Biochemist: The target is the single-stranded DNA-binding protein of Sphingobium quisquiliarum.

Target sequence: MSKSINRVQLLGNIGREPEIKTTNGGIRVATLSVATSESWKDKQSGDWHERTEWHRVVVWSPVLVKRIEEQVTTGTPVIVEGKLETRMWEHDGQKKYVTEIVVRPYVGDLIVLNRRSIEPKADTAPEDFTPAPSAADYFQGAAVPVNELEDEIPF

Starting minibinder: GPEDEEERRFRRNILEYFQEMRAMMRLMPREGFSEEALYEFKEAFQRFVDRAADLGMDEEEMARAFRRMMAEFFARVFARRAQ

Computed backbone of the complex, before any changes:
Amino acid sequence: MSKSINRVQLLGNIGREPEIKTTNGGIRVATLSVATSESWKDKQSGDWHERTEWHRVVVWSPVLVKRIEEQVTTGTPVIVEGKLETRMWEHDGQKKYVTEIVVRPYVGDLIVLNRRSIEPKADTAPEDFTPAPSAADYFQGAAVPVNELEDEIPF
Amino acid sequence: GPEDEEERRFRRNILEYFQEMRAMMRLMPREGFSEEALYEFKEAFQRFVDRAADLGMDEEEMARAFRRMMAEFFARVFARRAQ
Repeated sequence: MSKSINRVQLLGNIGREPEIKTTNGGIRVATLSVATSESWKDKQSGDWHERTEWHRVVVWSPVLVKRIEEQVTTGTPVIVEGKLETRMWEHDGQKKYVTEIVVRPYVGDLIVLNRRSIEPKADTAPEDFTPAPSAADYFQGAAVPVNELEDEIPF
Repeated sequence: GPEDEEERRFRRNILEYFQEMRAMMRLMPREGFSEEALYEFKEAFQRFVDRAADLGMDEEEMARAFRRMMAEFFARVFARRAQ
């Protein structure tokens, strides 16, 4: 049994069209940009403030990738559950790191909320807010990556 | 507006059901809980969400539909253990 917990849940909206790529081993992978927003009122001024955070989400589950391809577009509201993972990539001879929320079979999930879409106002996801290449380009396995059994808390 | 508030309430309700479902799955014995059963359960939850949205369910209707989904899942798990 793992001695740590690594679990992230998001409720947010898709910020740009999903990117779906295929690994050399034929595994399809979806990359999503998910926006989460907070609003609060400043008690002193009475003004409302809003902050939006953008999350890079990588989906390895074949069933979910198909659902994303068929049902998910910019603005789609979703619930995501996954794990934080950081991978290295290179740009101009320098090592770069990107932290992603990774959705794998069993523990991870993505729920598509098909209620009326509320499109983001004026602010879209920054273009290439992470220039990191797809995780598909860095995966060499022939099978869908799953968490090690001892690292999962499925129940 | 009121329409935005209704949408926020819907999303919050679904999130709470999702969290409840995940918590209940943690209580299930590993021996009776296969990968196939887990997959089927997740698919059932997405279908519940789809139906709630398509039919415009109110909160009471959603609660009943969620409870039915969970009851059906547990019944399948117990049936496997009886075999």

Structural biologist: Every structure and every effect on binding here is computed, a judgment from how a predicted interface scores, with nothing measured.

Biochemist: The first trial changes the binder's leucine 15 to methionine, glutamine 19 to glutamate and arginine 22 to leucine, all in helix 1. What do those residues touch?

Structural biologist: On the target, Leu15 rests against Leu11 and Ile79, Gln19 hydrogen-bonds to Gln9, and Arg22, though near Arg7's like charge, pairs with Glu81 and bonds to the Val107 backbone. The variant scores below the start, which remains the working design. Met15 trades target Leu11 for Gln9, while Glu19 and Leu22 only graze the surface, so lost polar bonds may be responsible.

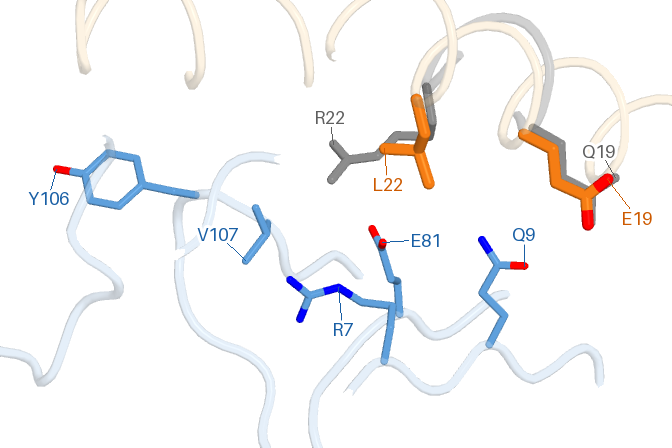
Arginine 22 to leucine and glutamine 19 to glutamate near target Gln9, Glu81 and Val107, with old side chains gray, new ones orange and target residues blue. Throughout, dashed lines are the polar contacts of just the one model drawn; a bond that most other predictions lack is treated as absent in the text.

Biochemist: What about leucine 15 to valine alone?

Structural biologist: Replacing that neighbor of target Leu11 and Ile79 is a predicted loss. Valine reaches both, but its shorter side chain probably fills the hydrophobic patch less well.

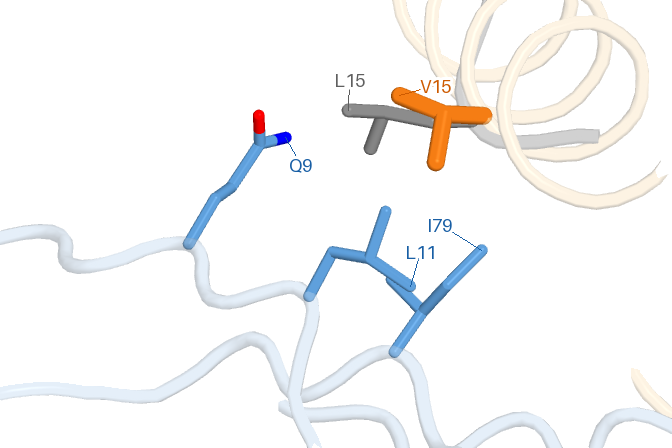
Leucine 15 to valine beside target Gln9, Leu11 and Ile79.

Biochemist: And leucine 55 to glutamate, in helix 2?

Structural biologist: Leu55 has no lasting contact with the target. The change is computed to be favorable and joins the working design. Glu55 makes no lasting contact either, so the interface doesn't explain the gain.

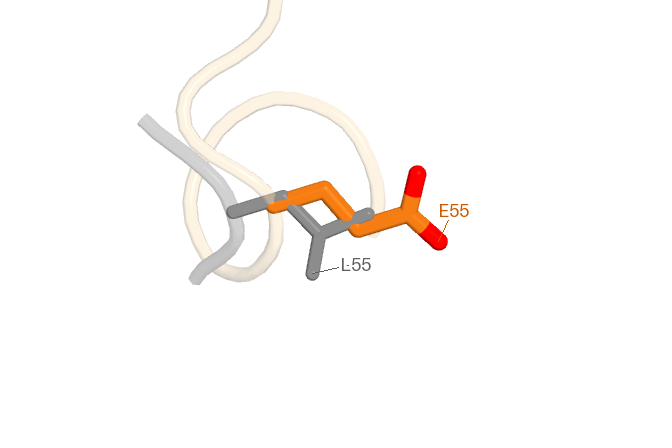
Leucine 55 to glutamate, with no target residue close enough to draw.

Biochemist: How about phenylalanine 18 to threonine, arginine 26 to methionine and tyrosine 39 to leucine?

Structural biologist: Phe18 spans the target's Ile79, Glu81, Asp109 and Ile111; Arg26 lies by its Arg7 and Phe155; Tyr39, in helix 2, touches its Val63. This is a poorer predicted binder than the working design. Met26 moves to the target's tail and Leu39 to Tyr106, while Thr18 keeps only Ile111. Losing the ring's broad coverage is a plausible cause.

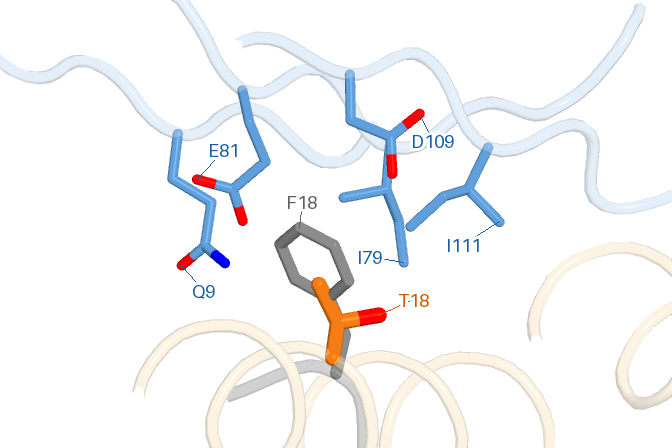
Phenylalanine 18 to threonine near target Ile79, Glu81, Asp109 and Ile111.

Biochemist: Suppose we change arginine 22 to tyrosine, glutamate 35 to tyrosine and tyrosine 39 to tryptophan.

Structural biologist: In the working design, Arg22 engages target Glu81, Val107, Pro154 and Phe155. Glu35, in helix 2, bonds to target Tyr106 and touches Leu149, and Tyr39 meets Val63. The set scores far below that design. Tyr35 adds backbone bonds to the target's tail and Trp39 keeps Val63. Tyr22 still bonds to Val107 but cannot form the Glu81 salt bridge, which may matter more.

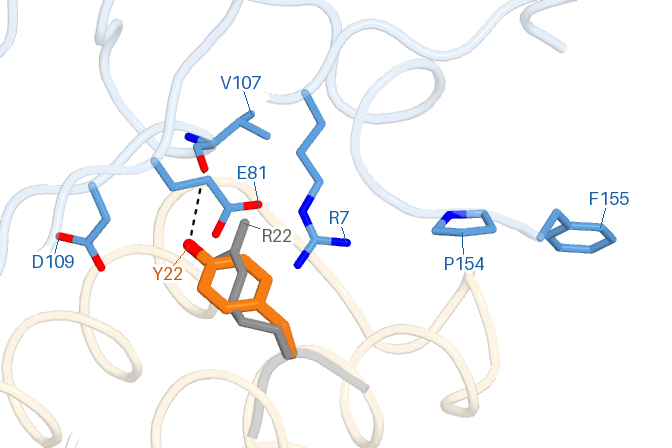
Arginine 22 to tyrosine near target Glu81, Val107 and Phe155.

Biochemist: What of arginine 30 to lysine, phenylalanine 33 to leucine and aspartate 50 to isoleucine?

Structural biologist: Arg30 has no regular partner, Phe33 in the loop leans on target Phe155, and Asp50 in helix 2 brushes Val112. The calculation disfavors the combination. Lys30 and Leu33 merely skim the target's tail, and Ile50 lies against Arg115. Removing an acid near that positive charge could hurt, as could losing the aromatic contact.

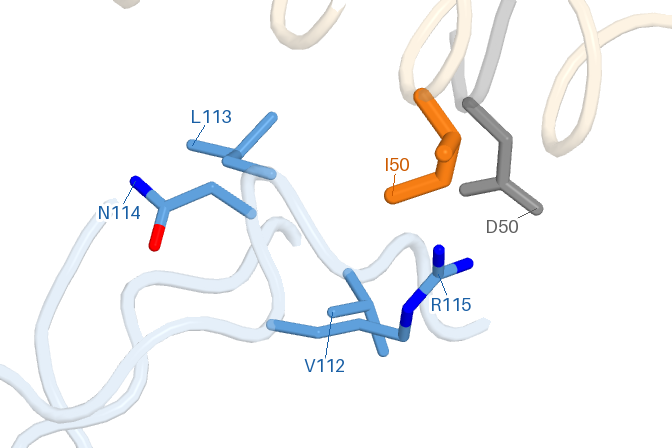
Aspartate 50 to isoleucine near target Val112 and Arg115.

Biochemist: And alanine 53 to glycine?

Structural biologist: Ala53, in helix 2, has no consistent target contact. The variant scores about level, and the working design stands. Gly53 only brushes target Arg115, so the methyl group seems to contribute little.

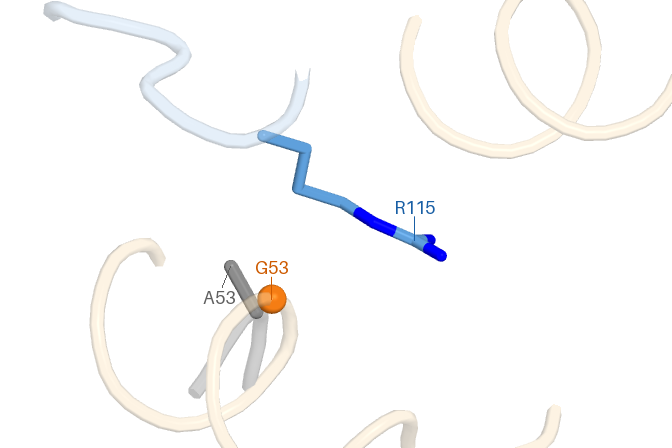
Alanine 53 to glycine near target Arg115.

Biochemist: What does valine 49 to isoleucine do?

Structural biologist: Val49, on the same helix, sits against target Ile111 and Leu113. The result is a large predicted loss. Ile49 keeps Leu113 but loses Ile111, suggesting a space too snug for even one extra carbon.

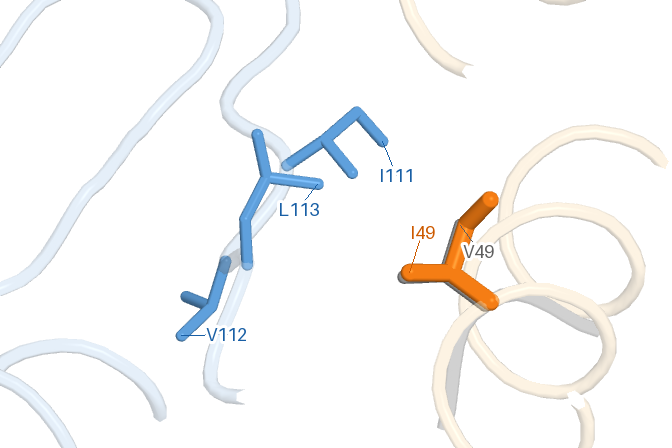
Valine 49 to isoleucine beside target Ile111 and Leu113.

Biochemist: Take arginine 11 to threonine, arginine 22 to tryptophan and phenylalanine 33 to tryptophan.

Structural biologist: Arg11, in helix 1, lies along target Pro77 and Leu113, Arg22 pairs with Glu81, and Phe33 touches Phe155. These changes are computed to be strongly unfavorable. Thr11 exchanges Pro77 for target Leu11, Trp33 finds no stable partner, and Trp22 rests on Glu81 and Val107 without bonding. Bulk seems a poor substitute for charge there, though the effects can't be separated.

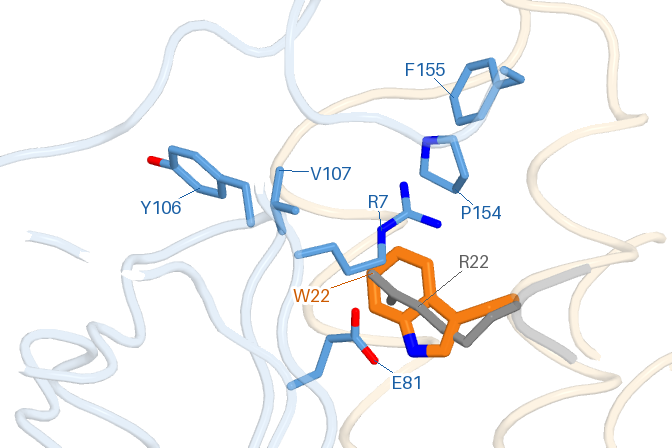
Arginine 22 to tryptophan near target Glu81, Tyr106 and Val107.

Biochemist: And arginine 30 to alanine by itself?

Structural biologist: Arg30, in helix 1, holds nothing on the target steadily. The calculation is essentially indifferent, so the arginine stays. Ala30 is likewise unengaged, and binder Glu35 loses its hydrogen bond to target Tyr106, suggesting that bond is dispensable.

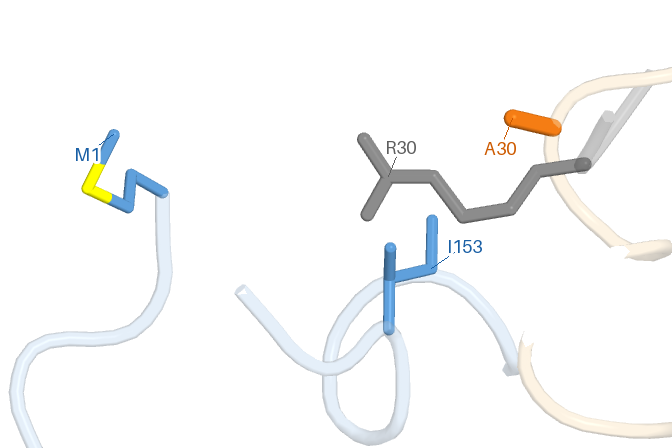
Arginine 30 to alanine near target Met1 and Ile153.

Biochemist: How do glutamate 7 to tyrosine, glutamine 19 to arginine and methionine 25 to arginine fare?

Structural biologist: Along helix 1, Glu7 grazes target Ile118, Gln19 bonds to Gln9 and Met25 touches Phe155. The variant is a much poorer predicted binder. Tyr7 gains Pro77, Arg115 and a backbone bond to Leu113, and Arg25 pairs with Asp109. But Arg19 lets go of Gln9, and binder Arg11 and Leu15 lose packing, so the new contacts may come at the expense of established ones.

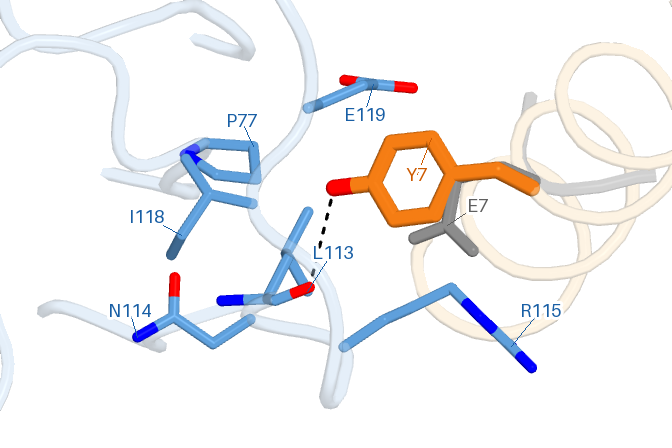
Glutamate 7 to tyrosine near target Pro77, Leu113 and Arg115.

Biochemist: What about arginine 11 to leucine, arginine 22 to leucine and tyrosine 39 to glutamate?

Structural biologist: Their target partners include Pro77 and Leu113 for Arg11, Glu81 for Arg22, and Val63 for Tyr39. The calculation heavily disfavors this set. The leucine at 11 keeps its partners and adds target Leu11, but Leu22 hardly reaches Glu81, and Glu39 turns to Tyr106. Binder Glu43 also parts from target Arg67, so lost salt bridges are a likely cost.

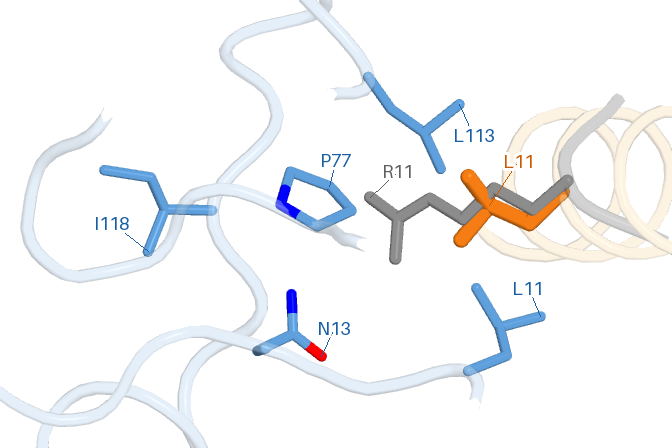
Arginine 11 to leucine beside target Leu11, Pro77 and Leu113.

Biochemist: And arginine 11 to threonine, glutamine 19 to serine and valine 49 to leucine?

Structural biologist: Arg11 covers target Pro77 and Leu113, Gln19 bonds to Gln9, and Val49 meets Ile111 and Leu113. This scores well below the working design. Ser19 preserves the bond, but the binder shifts, Thr11 holds only target Leu11, and Leu49 scarcely meets valine's partners. That fits a tight space at 49, without proving it.

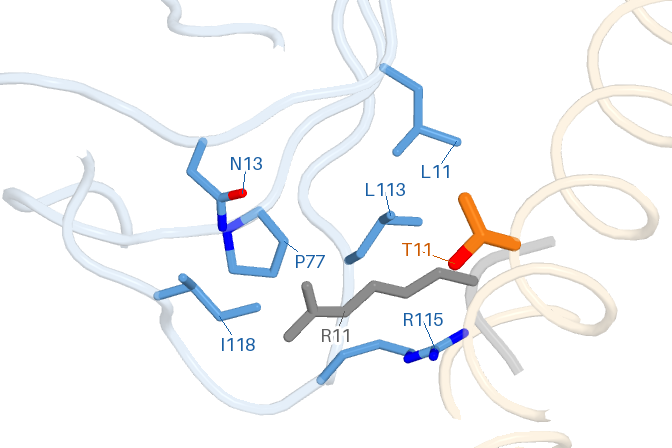
Arginine 11 to threonine near target Leu11, Pro77 and Leu113.

Biochemist: Consider phenylalanine 33 to leucine, glutamine 46 to histidine and aspartate 50 to valine.

Structural biologist: Phe33 touches target Phe155 and Asp50 grazes Val112, while Gln46, in helix 2, bonds to Arg67 and the Val112 backbone. Together the changes give a predicted loss. Leu33 moves to target Ile153, Val50 has no steady partner, and His46 bonds to Arg67 and Asp109 but leaves Val112. That backbone bond may help align the helix, since binder Val49 also slips off Leu113.

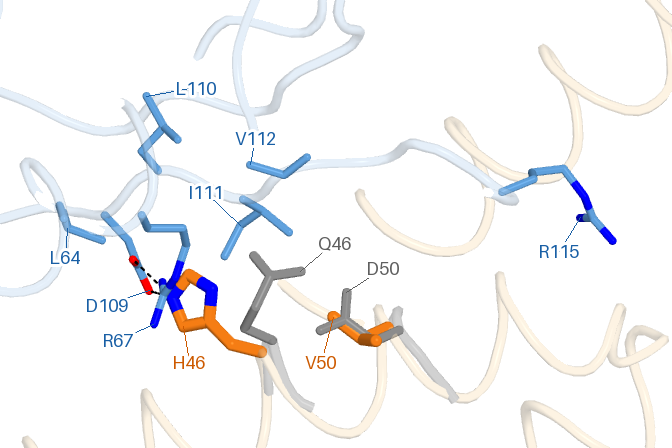
Glutamine 46 to histidine and aspartate 50 to valine near target Arg67, Asp109 and Val112.

Biochemist: What happens with arginine 26 to glutamine, tyrosine 39 to arginine and glutamine 46 to phenylalanine?

Structural biologist: Arg26 neighbors target Arg7 and Phe155, Tyr39 touches Val63, and Gln46 links Arg67 and Val112. The predicted loss is large. No reliable binding arrangement emerges, so new contacts can't be assigned, although a phenylalanine side chain cannot supply glutamine's hydrogen bonds.

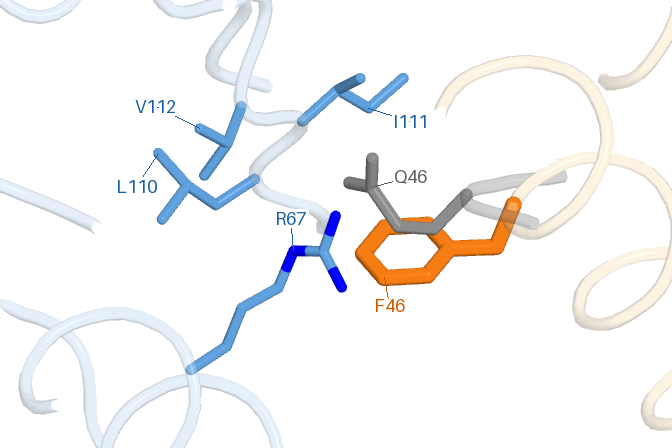
Glutamine 46 to phenylalanine near target Arg67 and Val112.

Biochemist: And arginine 11 to leucine, arginine 22 to leucine and lysine 42 to arginine?

Structural biologist: Arg11 contacts target Pro77 and Leu113, and Arg22 pairs with Glu81. Lys42, in helix 2, bonds to the Tyr106 and Gly108 backbone and touches Asp109. The variant scores far below the working design. The binder moves, with position 11 keeping its partners and Leu22 almost disengaged. Arg42 pairs with Asp109 but drops the backbone bonds, so the grip on that target loop probably weakens.

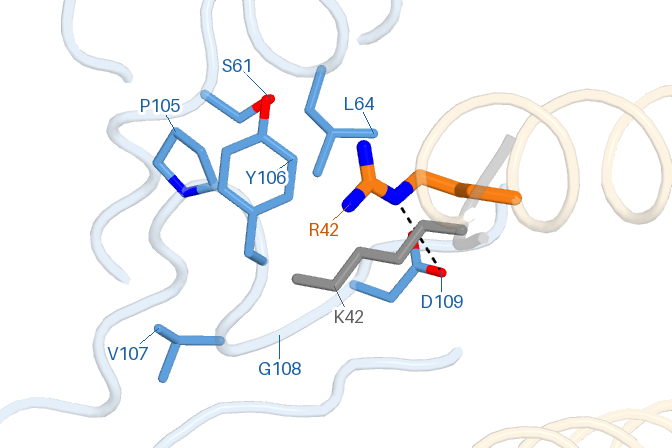
Lysine 42 to arginine near target Tyr106, Gly108 and Asp109.

Biochemist: How about arginine 22 to alanine, arginine 30 to alanine and glutamine 46 to asparagine?

Structural biologist: Arg22 holds target Glu81 and Val107, Arg30 is free, and Gln46 holds Arg67 and Val112. This is computed to be very unfavorable, and the binder's placement becomes too uncertain to read contacts. Since Ala30 alone is neutral, shortening the polar side chains at 22 and 46 is the likelier cause.

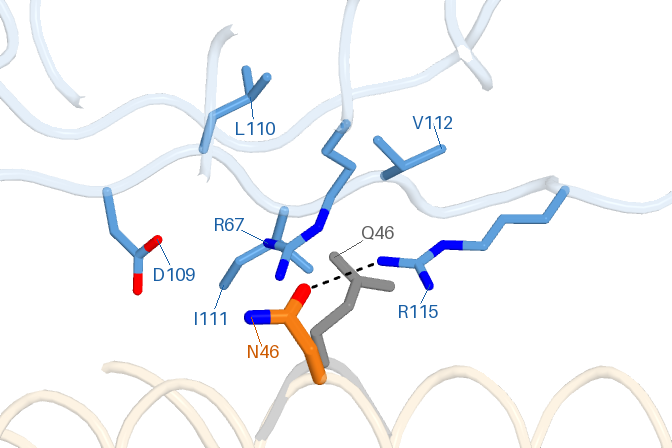
Glutamine 46 to asparagine near target Arg67 and Val112.

Biochemist: What of aspartate 4 to glutamate, arginine 11 to histidine and leucine 15 to phenylalanine?

Structural biologist: In helix 1, Asp4 has no fixed partner, Arg11 touches target Pro77 and Leu113, and Leu15 touches Leu11 and Ile79. The variant is a better predicted binder and becomes the working design. Glu4 just brushes target Lys121, His11 adds target Leu11, and Phe15 adds Gln9, both rings keeping the old partners. They may cover this largely hydrophobic surface more fully, though no single change can be credited.

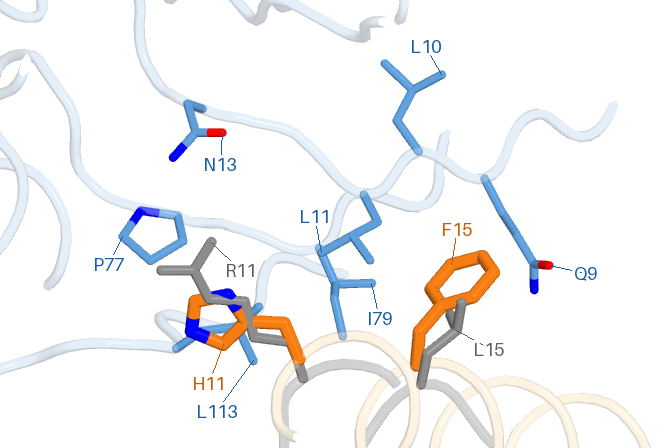
Arginine 11 to histidine and leucine 15 to phenylalanine against target Gln9, Leu11, Pro77, Ile79 and Leu113.

Biochemist: And proline 29 to glutamine, glutamate 35 to aspartate and lysine 42 to histidine?

Structural biologist: Pro29, late in helix 1, has no lasting contact. Glu35 rests on target Tyr106, and Lys42 bonds to the Tyr106 and Gly108 backbone beside Asp109. The calculation favors this set, and it is carried forward. Gln29 and Asp35 both meet Tyr106, His42 bonds to Arg67 and Asp109, and binder Arg22 now bonds to the Tyr106 backbone. This rearranged network may suit the target loop better, and removing proline may steady the helix, but the contributions aren't separable.

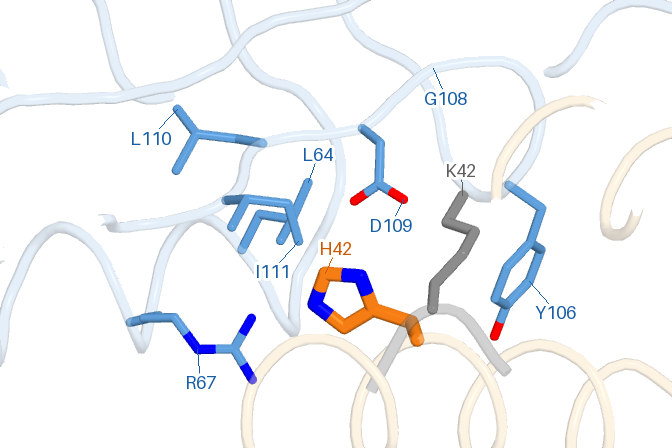
Lysine 42 to histidine near target Arg67, Tyr106 and Asp109.

Biochemist: Which design comes out best overall?

Structural biologist: That one, carrying Glu4, His11, Phe15, Gln29, Asp35, His42 and Glu55. It scores far above the start, with a confidently predicted interface.

Final sequence: GPEEEEERRFHRNIFEYFQEMRAMMRLMQREGFSDEALYEFHEAFQRFVDRAADEGMDEEEMARAFRRMMAEFFARVFARRAQ

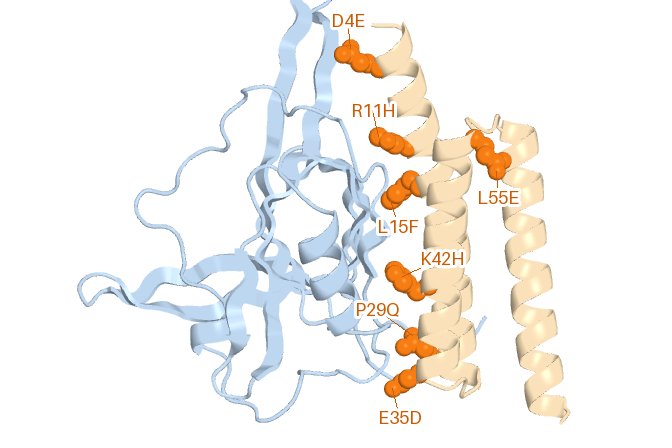
The final complex, with the target pale blue, the binder pale orange and side chains that differ from the start as orange spheres.

Biochemist: So what does this target want from a binder?

Structural biologist: The predictions favor close packing over the target's Leu11, Pro77, Ile79, Ile111 and Leu113. The binder supplies rings at 11, 15, 18 and 45, isoleucine at 14 and a compact valine at 49.

Around that core, they favor arginine at 22 for target Glu81, Asp109 and the nearby loop backbone, hydrogen-bonding side chains at 19 for Gln9 and 42 for Arg67 and Asp109, and glutamine at 46 for the Val112 backbone. Acids at 43 and 50 meet target Arg67 and Arg115, while binder positions 29, 35, 38 and 39 surround Tyr106. Glutamate at 55 is favored for reasons the contacts don't reveal.

The clearest things to avoid are shrinking position 15 and enlarging position 49, each disfavored as a single change. Every variant replacing Phe18, Arg22 or Gln46 is also a predicted loss, though always alongside other changes.